An asparagine at the end of a helix stands out in this site on the target, a carboxymuconolactone decarboxylase-like domain-containing protein. Beside it lies a hydrophobic patch flanked by charged side chains.

Target sequence: MREILDLKTKEFIGIAAAVAGHCQPCFDYHLAAANKVGITLEEVKATIKLAQAVRQAGNQNMDVYIRNIVGGNDMIAED

The starting design, a 76-residue minibinder: RNFIEQLKAMIDDPDANMSASTKEEFGSIANVARFIMRFARRLGDTELLAEVERRVRAHPEHFGDEYAAVLADDDQ

Predicted complex (target, then binder):
């Protein structure tokens, strides 16, 4: 029987969700599970890097949204 | 090979097993050892913790001035 998500894919998703969601206990859990299913260091690093990039894009989009609500290029002047 | 086995192998022979990109990310073999020990401690995995400590004690030459500090690191 083939699962919809294989064992490695489930843990990649778990690691990425933990990174994006700022959940250190979730991260430790999924990292331990990833090790048990044979995920390599390079796979862990790639997953974290992708998750961090997605998280950063979301942060930037929120910053743009906030700036638009405040309503101007120079609404907040910094000396 | 899973990532924990890869990290343990780096302790045994960092010149052979620790890539340049891994060195940039961890900085040093001492940081690799700290990472595994802290991870094992958070999980309650006393067998992994003991195994990492055994490998560190087998290779003091890889840690230089950080050797004692790595073995004493149990406070996080």
């Amino acid at each position: 029987m083939r699962e919809i998500l294989d064992l490695k894919t489930k843990e990649f998703i778990g690691i990425a969700a933990a990174v994006a969601g700022h959940c250190q206990p979730c991260f430790d859990y999924h990292l331990a599970a990833a090790n048990k299913v044979g995920i390599t260091l390079e796979e862990v690093k790639a997953t974290i890097k992708l998750a961090q990039a997605v998280r950063q894009a979301g942060n930037q989009n929120m910053d743009v949204y906030i700036r638009n609500i405040v309503g101007g290029n120079d609404m907040i002047a910094e000396d | 090979r899973n990532f924990i086995e890869q990290l343990k192998a780096m302790i045994d022979d960092p010149d052979a097993n620790m890539s340049a990109s891994t060195k940039e990310e961890f900085g040093s073999i001492a940081n690799v050892a700290r990472f595994i020990m802290r991870f094992a401690r958070r999980l309650g995995d006393t067998e992994l913790l003991a195994e990492v400590e055994r490998r560190v004690r087998a290779h003091p030459e890889h840690f230089g001035d950080e050797y004692a500090a790595v073995l004493a690191d149990d406070d996080q």

The binder's first helix meets that asparagine, Asn35, its second reaches target Lys45, and its third lies against target Asp28, Leu31 and Ala32. All structures and outcomes here are computed, and none is measured.

The first variant has tyrosine in place of binder Phe3, which packs against target Leu31, Asn35, Thr40, Leu41 and Val44 while its backbone hydrogen-bonds to Asn35 and Ile39. Assessed against the target, it shows a predicted loss in affinity. No reliable pose emerges, but the added hydroxyl may fit this largely nonpolar patch poorly.

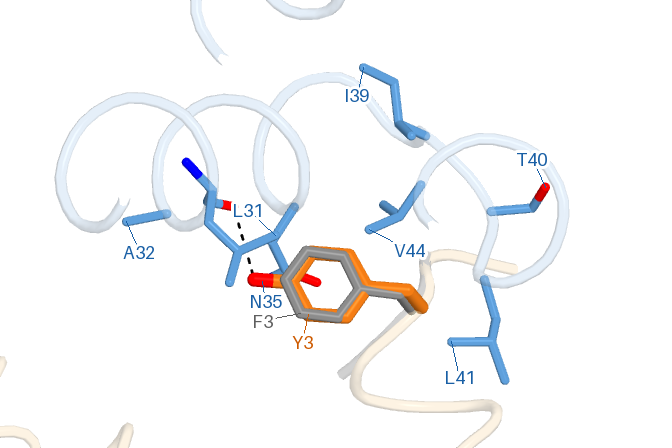
Tyrosine (orange) in place of binder Phe3 (gray), with target residues in blue, including Leu31, Asn35 and Leu41. Here and below, any dashes link polar atoms that lie close in one sampled model; the text counts only contacts that most of the models share.

The next variant combines tyrosine in place of Asn2, methionine in place of Phe3 and tryptophan in place of Glu25. Beyond the Phe3 contacts, Asn2 touches target Asn35 and Gly38, and Glu25 forms a salt bridge with target Lys45. Predicted affinity falls. Losing the ring or the charge could matter, though the causes cannot be separated.

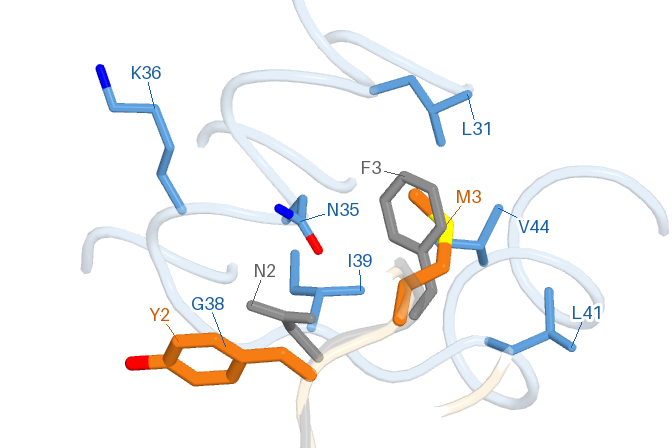
Methionine in place of Phe3 and tyrosine in place of Asn2, near target Leu31, Asn35 and Gly38.

Glutamine in place of Asn2 lengthens a loop side chain that hydrogen-bonds to the backbone of target Asn35. This variant is expected to bind worse. Its placement is uncertain, but the extra carbon may push the amide out of register.

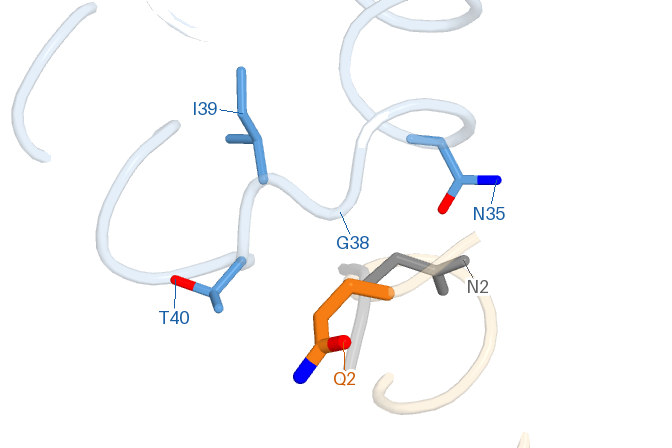
Glutamine in place of Asn2, near target Asn35 and Gly38.

Alanine in place of Ser21, glutamate in place of Thr22 and alanine in place of Asp73 come together. Ser21 and Thr22 hydrogen-bond to target Lys45 from the second helix, while Asp73, in a loop, has no lasting contact. In the model, the combination seems to hurt binding, perhaps because both hydroxyl partners of the lysine are gone.

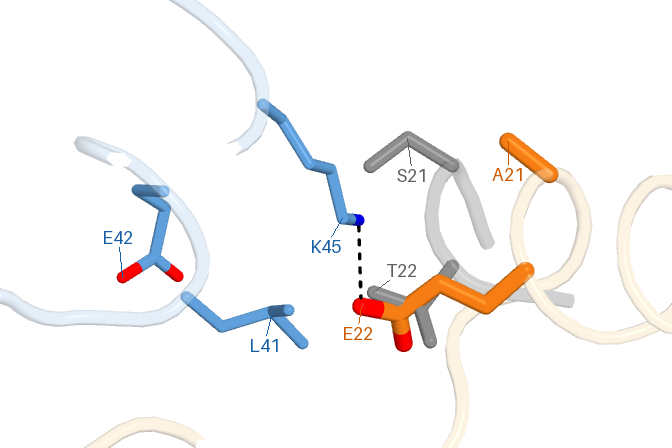
Glutamate in place of Thr22 and alanine in place of Ser21, near target Glu42 and Lys45.

Another variant has histidine in place of Phe3, methionine in place of Phe39 and glutamine in place of Arg42. On the binder's third helix, Phe39 rests on target Leu31 and Ala32, and Arg42 pairs with target Asp28. The computed result is a loss in affinity. Two phenyl rings and a charge go at once, so no single mutation can be blamed.

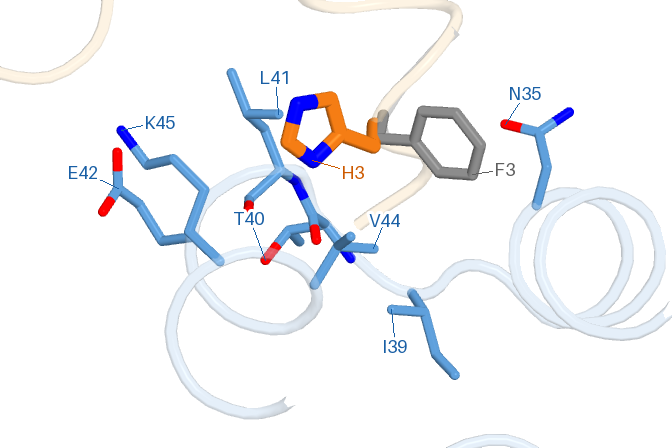
Histidine in place of Phe3, overlaid on the earlier pose near target Asn35, Leu41 and Val44.

Asparagine in place of Arg42 alters only the residue that packs and forms a salt bridge with target Asp28. It leads to lower predicted affinity. A short, neutral amide presumably supplies neither the reach nor the charge of arginine.

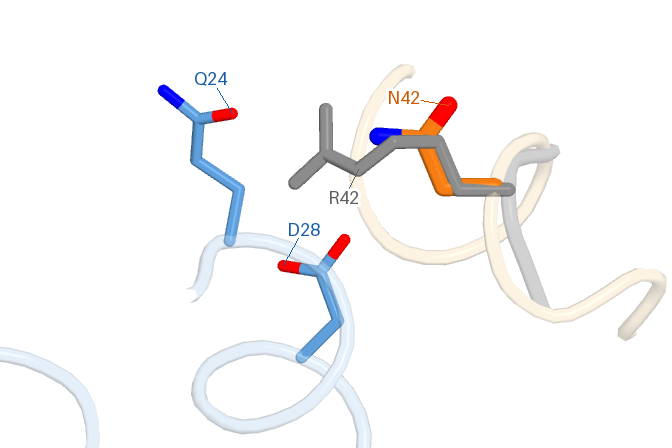
Asparagine in place of Arg42, with target Gln24 and Asp28.

Tyrosine in place of Leu7 changes a first-helix residue that leans on target Leu41. The variant is predicted to bind worse. Without a dependable pose, crowding by the larger ring is only a guess.

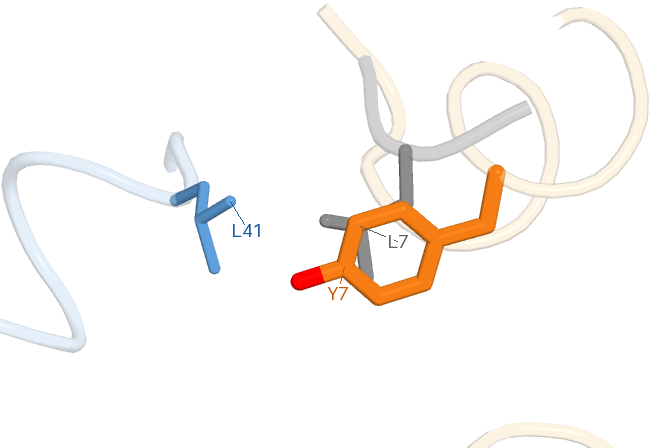
Tyrosine in place of Leu7, beside target Leu41.

Proline in place of Glu25 changes the acidic partner of target Lys45. Modelled binding appears to suffer. Proline cannot form the salt bridge and may also distort the second helix.

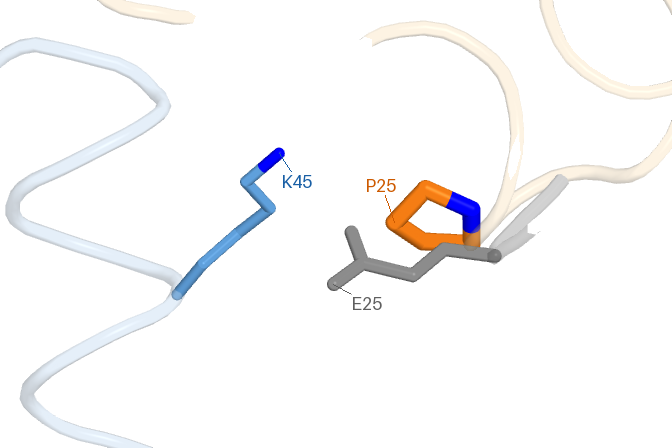
Proline in place of Glu25, overlaid on the earlier pose beside target Lys45.

Lysine in place of Phe3 puts a flexible, positive side chain where the ring meets target Leu31, Leu41 and Val44. Modelled against the target, the variant loses affinity, plausibly because a charge is costly among these hydrophobic residues.

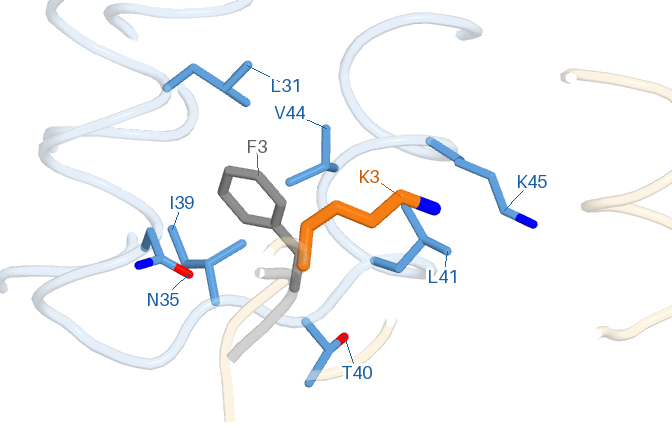
Lysine in place of Phe3, overlaid on the earlier pose near target Leu31, Leu41 and Val44.

Alanine in place of Thr22 changes just one of the hydrogen-bond partners of target Lys45. Predicted affinity drops, which suggests that the threonine hydroxyl contributes. The starting design is still the best design so far.

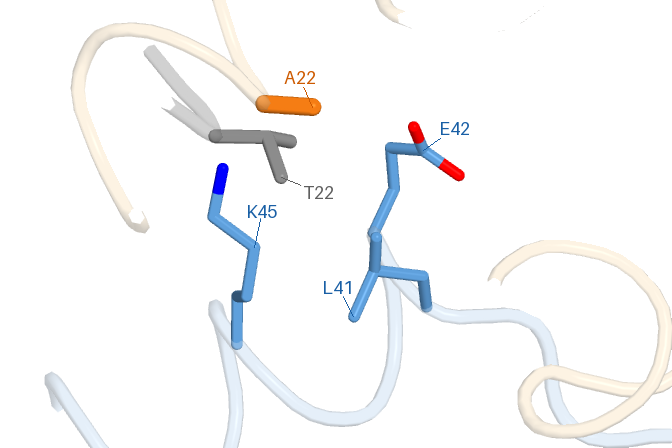
Alanine in place of Thr22, near target Leu41, Glu42 and Lys45.

Aspartate in place of Glu25 shortens the side chain paired with target Lys45 by one carbon. This variant is expected to bind better and becomes the best design so far. Asp25 keeps the packing and salt bridge with Lys45 and adds a bridge to target Lys49. The shorter acid may sit more favorably between the two lysines.

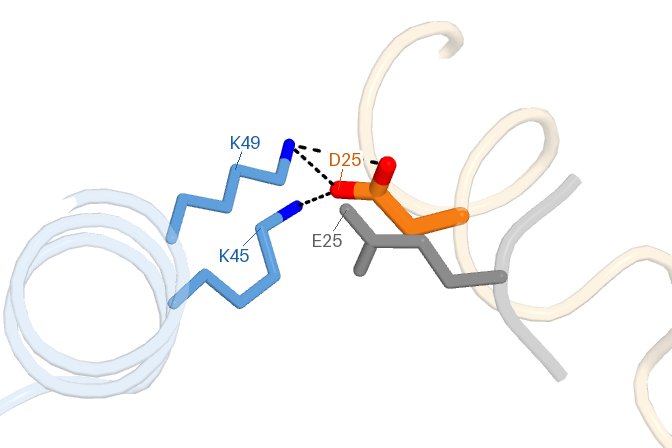
Aspartate in place of Glu25, with target Lys45 and Lys49.

With Asp25 carried forward, arginine in place of Phe3 again alters the contact with target Leu31, Leu41 and Val44. It seems to hurt predicted binding badly. No pose is trustworthy, but as with lysine, the charge probably does not suit the patch.

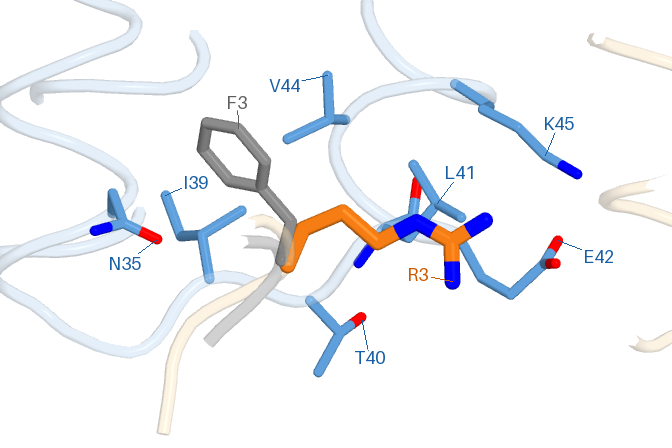
Arginine in place of Phe3, overlaid on the earlier pose near target Leu41, Val44 and Lys45.

Glutamate in place of Phe3 presents a negative charge to the same target residues. Against the best design so far, it shows a large computed loss in affinity. The patch apparently disfavors charge of either sign.

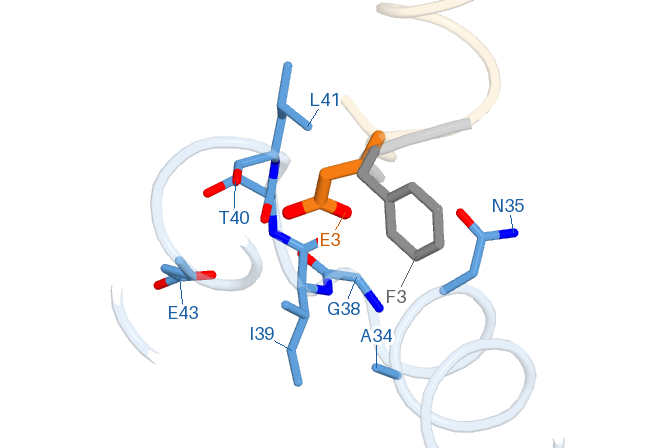
Glutamate in place of Phe3, overlaid on the earlier pose near target Asn35, Thr40 and Leu41.

Tryptophan in place of Phe3 enlarges the ring that lies among target Leu31, Asn35, Thr40, Leu41 and Val44. Predicted affinity rises sharply, making this the best design so far. Trp3 retains all of phenylalanine's contacts and adds a hydrogen bond to the backbone of target Leu31. The indole likely succeeds by joining a broad nonpolar face to a well-placed NH donor, a geometry tyrosine cannot copy. The gain comes even though binder Arg42 stops packing against target Asp28 and binder Leu43 leaves target Ala32.

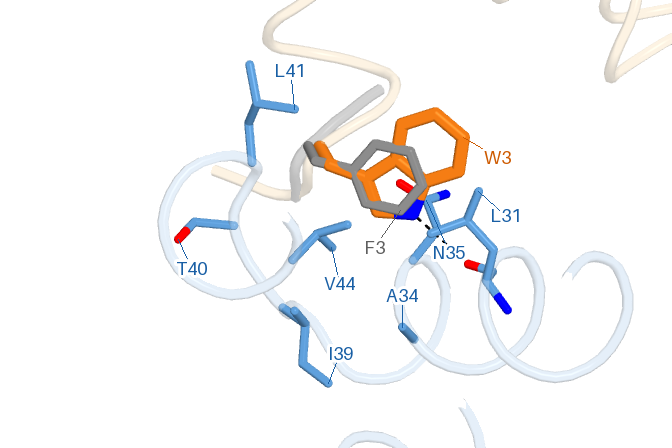
Tryptophan in place of Phe3, among target Leu31, Asn35, Leu41 and Val44.

On that design come threonine in place of Asn2, leucine in place of Ile4 and glutamate in place of Arg57. At this stage Asn2 touches target Asn35 and Gly38, Ile4 meets Asn35 through packing and a backbone hydrogen bond, and Arg57, on the fourth helix, makes no persistent contact. The variant is predicted to bind better, and all three mutations are kept.

Thr2 keeps the packing and adds a hydrogen bond to target Asn35. Leu4 still rests on that residue, although the backbone bonds to it from binder positions 3 and 4 are lost. Binder Trp3 now reaches target Ala34, binder Phe35 meets target Leu31, and Glu57 has no steady partner. A closer fit around the asparagine may explain the gain, but no one mutation can take the credit.

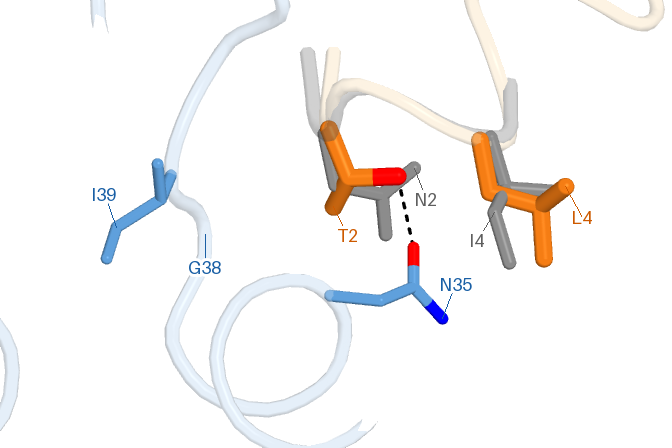
Threonine in place of Asn2 and leucine in place of Ile4, near target Asn35, Gly38 and Ile39.

Leucine in place of Arg1 changes the binder's N-terminal residue, which only grazes target Thr40. In the model, this seems to hurt binding greatly, and arginine stays. The variant has no reliable pose, and so faint a contact does not explain the loss.

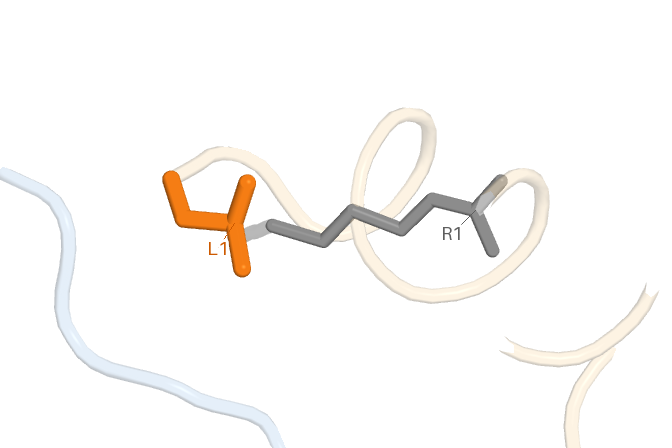
Leucine in place of Arg1, with no target residue near enough to be drawn.

The best design overall carries Thr2, Trp3, Leu4, Asp25 and Glu57. Its interface is modelled with confidence, and it is predicted to bind far better than the start.

Its sequence: RTWLEQLKAMIDDPDANMSASTKEDFGSIANVARFIMRFARRLGDTELLAEVERRVEAHPEHFGDEYAAVLADDDQ

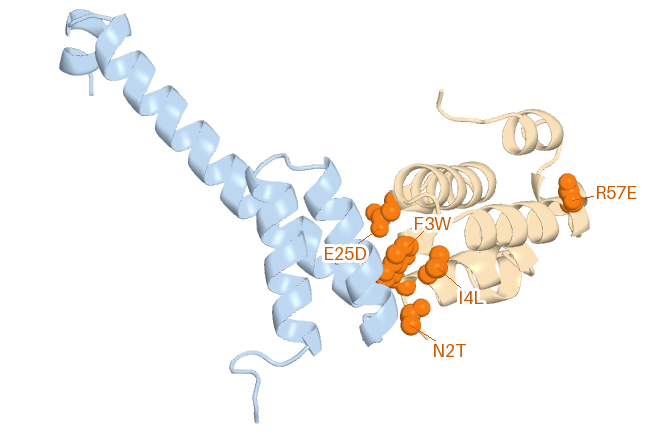
The final complex, with the target pale blue, the binder pale orange and the side chains that differ from the start as orange spheres.

The predictions favor, above all, tryptophan at binder position 3, covering target Leu31, Leu41 and Val44 and hydrogen-bonding to the Leu31 backbone. Around it, the best design has a small polar residue at position 2 and an aliphatic one at 4 against target Asn35, with binder Gln6 and Leu7 on target Leu41. Target Lys45 is best served by a hydroxyl at binder position 22 and a short acid at 25, whose extra bridge to target Lys49 is absent from the final model. On the third helix, binder Phe35 and Phe39 cover target Leu31, and a long, positive side chain at 42 pairs with target Asp28.

Among single mutations in the binder, the predictions argue against a charge or tyrosine at position 3, glutamine at 2, tyrosine at 7, alanine at 22, proline at 25 and asparagine at 42. They also strongly prefer arginine to leucine at position 1, however little it touches.